# Shaping a nanobody against CutA1

A tryptophan, with its broad aromatic ring, stands out on a helix of CutA1, a divalent ion tolerance protein from Methanobacteriaceae. This helix and its surroundings are the site for a 118-residue nanobody. All structures and binding effects here come from computational prediction, not laboratory measurement.

Target: MYSMVYITTSGGEESKKIAKTLLKEKLVACANIINNMESIYWWEGKLEEDVESILLVKTRSELVDKVIDKVREIHSYQTPCALEIQIKKGSPDYLAWLDDSLLK

Starting nanobody: EVQLQASGGGLVQPGGSLRLSCAASGITVSDYIMSWYRQAPGKQREVVATIARSGTTHYQDSVEGRFTISRDMAKNTVYLQMNSLKPEDTAVYFCNAFKDFADGENYWGQGTQVTVSS

Folding the sequences together gives this model.
């Protein structure tokens, strides 16, 4: 089983820092970064608007807890968004590469 | 020189079985992601089954439950057991060895024809 983890960050530099840490520890096989994401959310009773970055990573489902733990450890936010999205299907060759790129 | 020799194709009736073999030389099959691809006339080449270096297997939906990829380390050979064959399985089947996207090592065997018809 494989999963994406959806992570929001303060910006592209934070997304790169987190992505590189996760990749170096072989907790994820790859990372996609999408900058300039408009974010609107409730925080401490107020409606906030920010420009953020999306960090999408792909990993084996049993590694997701370790990914989330690492993100919480190094993320600049006190309560970061890090959510699992299960991958139901993928091309066999891509999934095999994904598996081989991760911690045994 | 790396060579992947695919064999075992042929003509079979619907519901029949075939076993394809991919004998490798110049590489060790467990060091590579090994795949079977197929291409029908006028269609794009598609991956059918893959075995990761870890031994984990992955299948295209249309063949899952009917096809089994395996490898024999002593013979340095990858197999595709094809059961419950259907006319839509008719294609040229290719063996592939791939290490990763960064490495550039990507080897293809010659195809072996599988024809499923009554």
């Amino acid at each position: 089983m494989y999963s994406m983890v959806y992570i929001t960050t303060s910006g592209g530099e934070e997304s790169k820092k987190i992505a590189k840490t996760l990749l170096k520890e072989k907790l994820v096989a790859c990372a996609n970064i999408i900058n300039n994401m408009e974010s609107i959310y409730w925080w401490e009773g107020k409606l906030e608007e920010d420009v953020e970055s999306i960090l999408l990573v792909k990993t084996r489902s049993e590694l997701v807890d370790k990914v989330i733990d690492k993100v919480r450890e190094i993320h600049s936010y006190q309560t970061p968004c890090a959510l699992e999205i299960q991958i139901k299907k993928g091309s066999p060759d891509y999934l095999a590469w994904l598996d081989d790129s991760l911690l045994k | 020189e790396v060579q992947l020799q695919a064999s075992g194709g042929g003509l079979v009736q619907p519901g029949g079985s075939l076993r394809l073999s991919c004998a490798a030389s110049g590489i060790t099959v467990s060091d590579y992601i090994m795949s079977w691809y197929r291409q029908a006339p006028g269609k794009q080449r598609e991956v059918v089954a893959t075995i990761a270096r870890s031994g984990t297997t992955h299948y295209q939906d249309s063949v899952e439950g009917r096809f089994t990829i395996s490898r024999d380390m002593a013979k340095n050979t990858v197999y595709l057991q094809m059961n419950s064959l259907k006319p839509e399985d008719t294609a040229v089947y290719f063996c592939n060895a791939f290490k990763d996207f960064a490495d550039g090592e990507n080897y293809w065997g010659q195809g072996t024809q599988v024809t499923v018809s009554s």

Numbering is sequential along each chain, not by an antibody scheme. Mutations are always in the binder, and each variant is compared with the baseline, the best design so far.

## 1. R53Y/S54D

Is R53Y/S54D a stronger or weaker binder than the baseline?

Prediction: Weaker. In CDR2, Arg53 forms a salt bridge with target Asp100, and Ser54 hydrogen-bonds to target Asp99. The variant has no reliable pose. Removing a positive charge and adding a negative one probably suits this acidic patch poorly, though the effects cannot be separated.

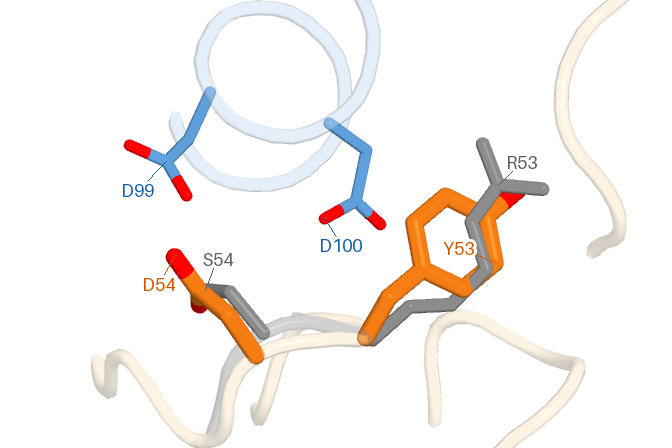
R53Y/S54D overlaid on the earlier pose, with old side chains gray, new ones orange and target Asp99 and Asp100 blue. These views use one predicted model apiece and draw its polar contacts as dashes; a bond that most other predictions lack is treated as absent in the text.

## 2. H58R

Does H58R make a better or worse binder?

Prediction: Worse. CDR2's His58 hydrogen-bonds to target Tyr2 and nestles against Tyr2, Pro92, Leu95 and Ala96. Arginine yields no dependable placement, perhaps because a long, charged chain fits this largely nonpolar patch badly.

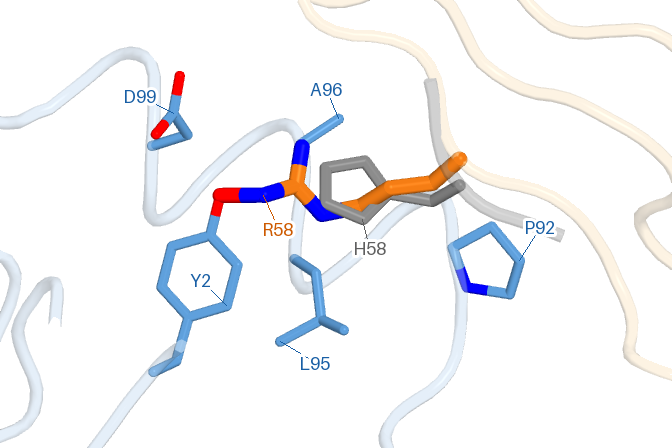
H58R with target Tyr2, Pro92, Leu95, Ala96 and Asp99.

## 3. D100W

What would you anticipate from D100W?

Prediction: A decline in binding. The binder's own Asp100, in CDR3, only grazes target Trp97. A second tryptophan could in principle stack there, but the pose becomes uncertain, and that slight contact does not explain why.

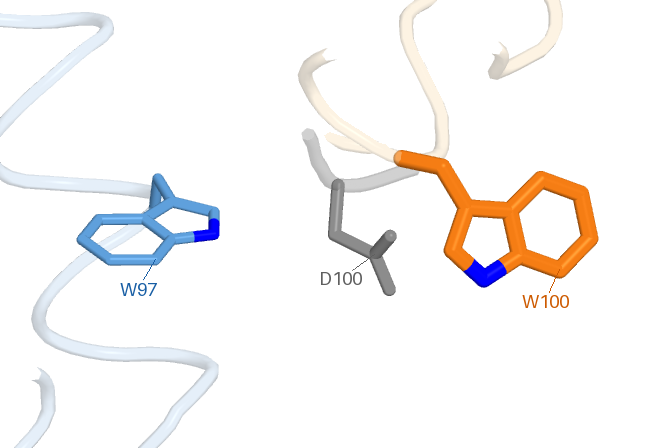
D100W beside target Trp97.

## 4. I33F/D100N

Which binds more strongly, I33F/D100N or the baseline?

Prediction: The baseline. CDR1's Ile33 rests against target Ala96 and Trp97. Phenylalanine adds bulk there, while asparagine removes a CDR3 charge. No convincing pose emerges, and either mutation could be responsible.

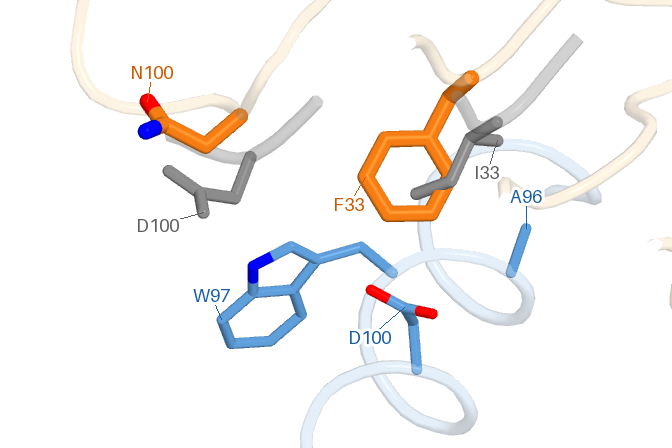
I33F/D100N near target Ala96, Trp97 and Asp100.

## 5. S35I

Does S35I impair binding?

Prediction: Yes. CDR1's Ser35 just reaches target Asp93, which hydrogen-bonds to framework Tyr37. Isoleucine leaves the placement unresolved, possibly by crowding that carboxylate with nonpolar bulk.

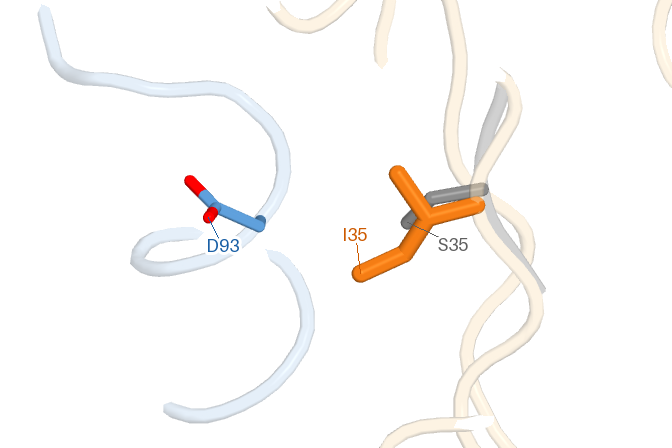
S35I beside target Asp93.

## 6. I33Q/F98Y

True or false: I33Q/F98Y impairs recognition.

Prediction: True. Ile33 and CDR3's Phe98 both lie against target Trp97, and the variant has no trustworthy pose. Both mutations add polarity, which may weaken the nonpolar cover over that ring, but neither is tested alone.

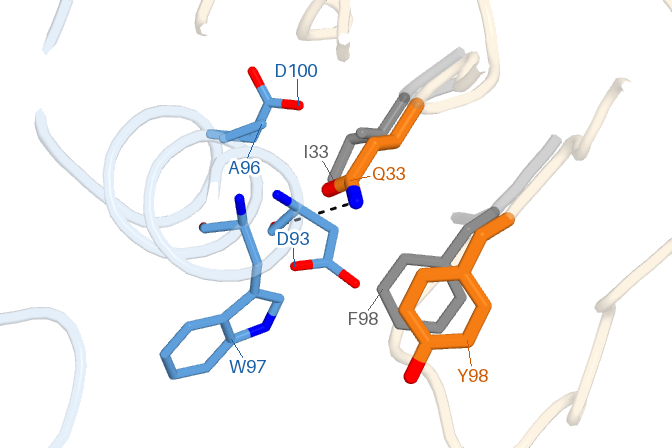
I33Q/F98Y near target Asp93, Ala96, Trp97 and Asp100.

## 7. R53Q

Is R53Q a stronger or weaker binder?

Prediction: Weaker, with no settled pose. Glutamine can hydrogen-bond but cannot replace Arg53's salt bridge to target Asp100. This single mutation suggests that arginine's charge or reach matters.

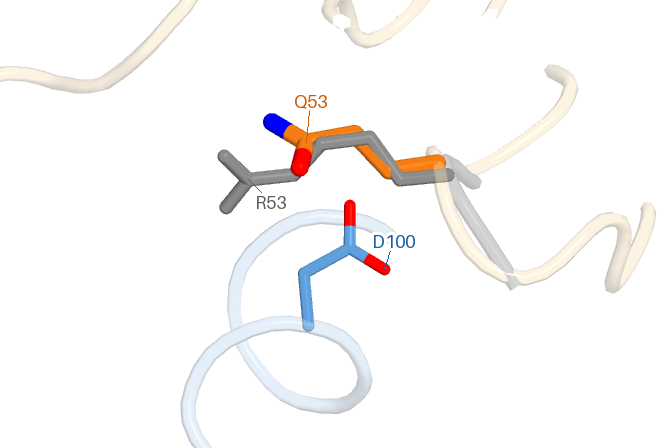
R53Q beside target Asp100.

## 8. T56P

Does T56P leave the binder better or worse?

Prediction: Better. CDR2's Thr56 only brushes target Tyr2 and Asp99, whereas proline packs against Asp99. Binder His58 gains a hydrogen bond to Asp99, and Ser54 switches its side-chain bond from Asp99 to target Asp100. Proline's ring may steady the loop in this arrangement. T56P joins the baseline.

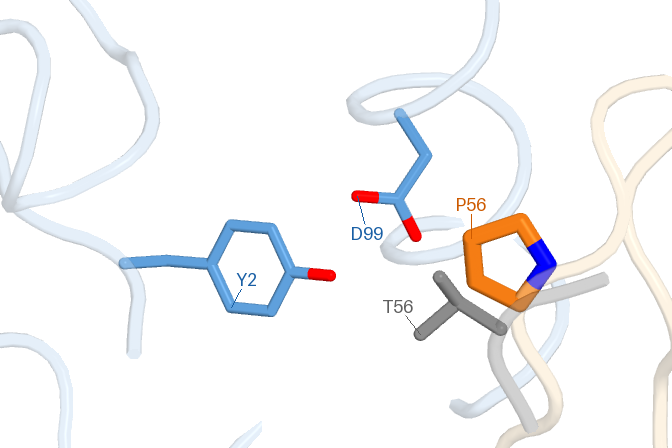
T56P with target Tyr2 and Asp99.

## 9. S54H

What would you expect of S54H?

Prediction: A steep decline. Ser54 now hydrogen-bonds to target Asp100 through both backbone and side chain. Histidine gives no reliable pose. As with the earlier aspartate, a larger residue may not fit where the small hydroxyl does.

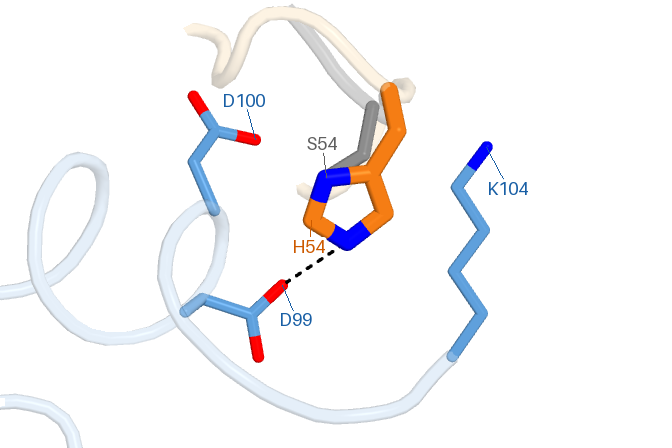
S54H near target Asp99, Asp100 and Lys104.

## 10. P56V

Rank P56V against the baseline: which binds more strongly?

Prediction: The baseline. Valine loses proline's packing against target Asp99 and merely skims it and Tyr2. Binder His58 loses its bond to Asp99, and Ser54 switches back from target Asp100 to Asp99. Shaped like threonine, valine restores the starting contacts, suggesting that nonpolar character alone is not enough.

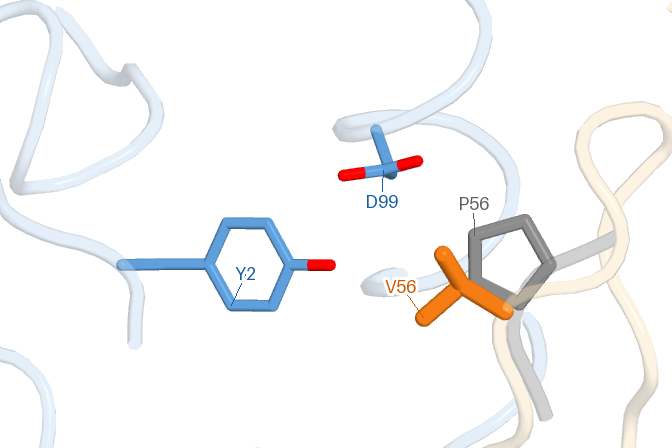
P56V with target Tyr2 and Asp99.

## 11. H58F

Does H58F impair binding?

Prediction: No, it improves it. Phenylalanine gives up histidine's hydrogen bonds to target Tyr2 and Asp99, but packs against both, along with Pro92, Leu95 and Ala96. Binder Pro56 loosens its contact with Asp99. A nonpolar ring appears to be worth more here than the lost bonds. H58F is carried forward.

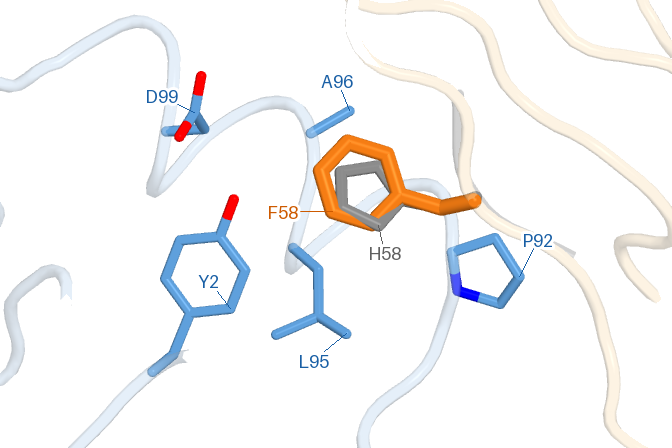
H58F among target Tyr2, Pro92, Leu95, Ala96 and Asp99.

## 12. F58W

True or false: F58W impairs recognition.

Prediction: True, and severely. Phe58's packing, from target Tyr2 across to the helix, gives way to an uncertain pose. Tryptophan is also aromatic, but its double ring is probably too large.

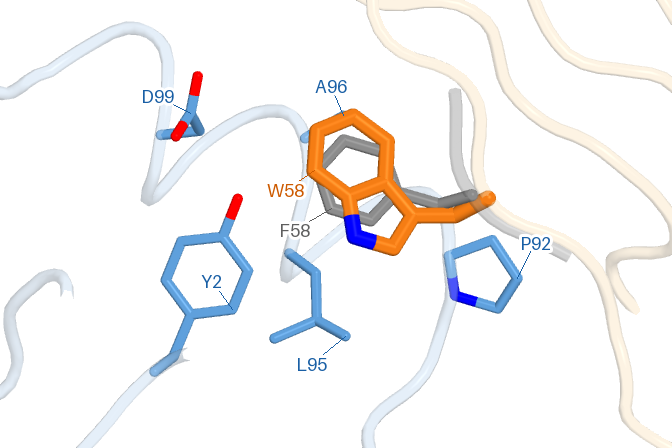
F58W among target Tyr2, Pro92, Leu95, Ala96 and Asp99.

## 13. T50R

Is T50R stronger or weaker than the baseline?

Prediction: Much weaker. CDR2's Thr50 sits against target Pro92, Asp93 and Ala96 and hydrogen-bonds to the Asp93 backbone. Arginine might pair with that aspartate, yet no credible pose results, suggesting there is too little room.

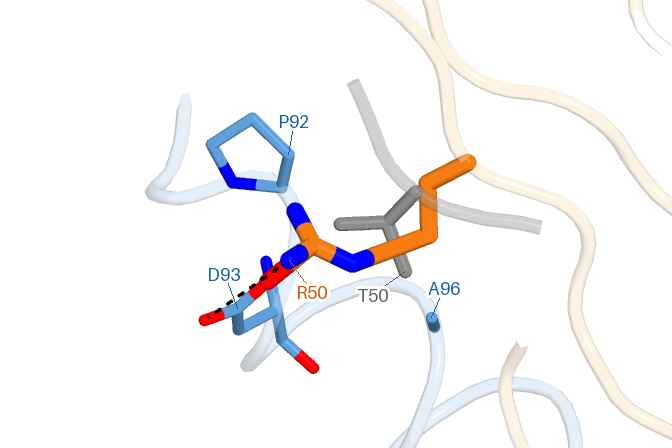
T50R with target Pro92, Asp93 and Ala96.

## 14. F58V

Does F58V make a better or worse binder?

Prediction: Far worse. Valine keeps target Pro92 and Leu95 but loses Tyr2, Ala96 and Asp99. Binder Pro56 regains its packing on Asp99, while framework Val47 loses contact with target Asp93. Valine seems too small to fill this patch.

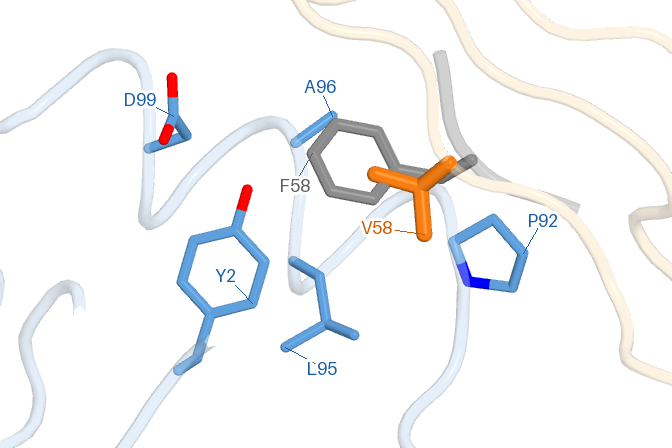
F58V among target Tyr2, Pro92, Leu95, Ala96 and Asp99.

## 15. I33R/A52I

What outcome would you anticipate for I33R/A52I?

Prediction: A large decline, with no dependable placement. Ile33 and CDR2's Ala52 both meet target Ala96, whose tiny side chain allows a close approach. Added charge at 33, added bulk at 52, or both may spoil that fit.

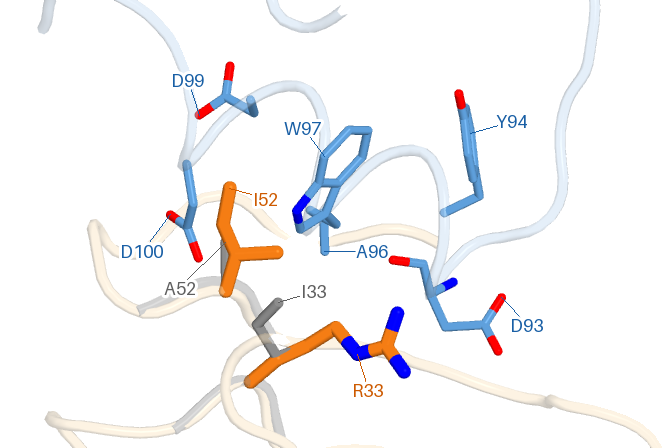
I33R/A52I overlaid on the earlier pose, near target Asp93, Tyr94, Ala96, Trp97, Asp99 and Asp100.

## 16. P56K/F101P

Which binds more strongly, P56K/F101P or the baseline?

Prediction: The variant. Pro56 has only a glancing contact with target Asp99. Lysine forms a salt bridge with it and hydrogen-bonds to target Tyr2, despite approaching the target's positive Arg60. In CDR3, Pro101 keeps phenylalanine's packing against target Tyr94 and Trp97. Binder Asp100 now rests on Trp97, while framework Asp61 stops packing against target Lys89 but retains their salt bridge. The new charge pair plausibly helps, though neither mutation is isolated. Both are kept.

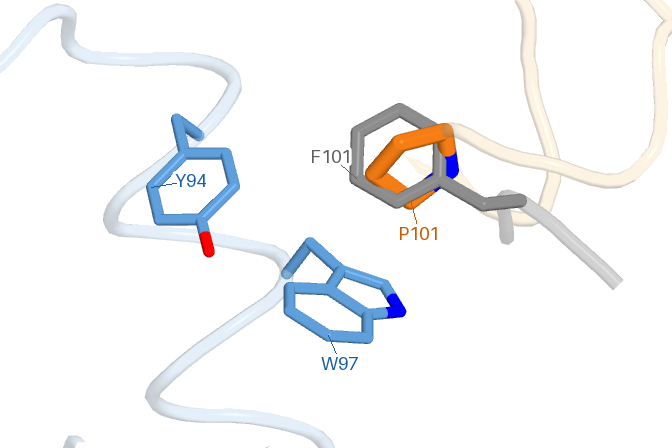
F101P with target Tyr94 and Trp97.

## What this target wants

The best design differs from the start by T56K/H58F/F101P. It is predicted to bind far better, with moderate confidence in the modelled interface.

Final nanobody: EVQLQASGGGLVQPGGSLRLSCAASGITVSDYIMSWYRQAPGKQREVVATIARSGKTFYQDSVEGRFTISRDMAKNTVYLQMNSLKPEDTAVYFCNAFKDPADGENYWGQGTQVTVSS

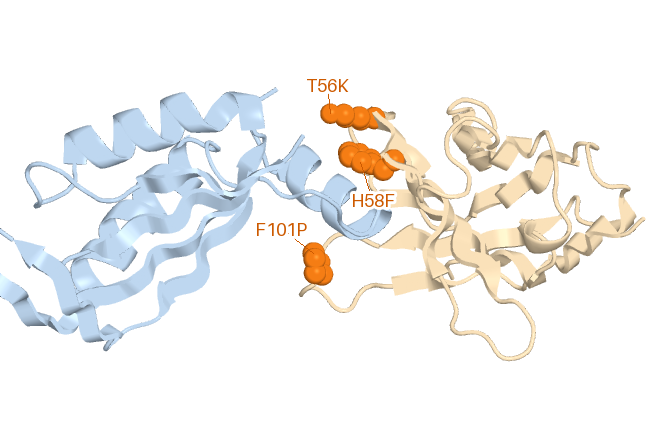
The final complex, with the target pale blue, the binder pale orange and side chains that differ from the start as orange spheres.

The predictions favor a medium-sized, nonpolar ring at binder position 58, spanning target Tyr2, Pro92, Leu95 and Ala96. Phenylalanine does best among the residues tried. Around it they favor compact Thr50 and Ala52 against the helix, with Ile33 and Pro101 covering target Trp97.

For the target's acidic pair, they favor Arg53 and a small Ser54 facing Asp100, and Lys56 facing Asp99, although lysine is tested only alongside Pro101. Framework Tyr37, Val47 and Asp61, never varied, add contacts with target Asp93, Pro92 and Lys89.

The predictions argue against extra bulk at binder positions 35, 50, 54 and 100, against losing arginine at 53, and against a charged, oversized or undersized residue at 58.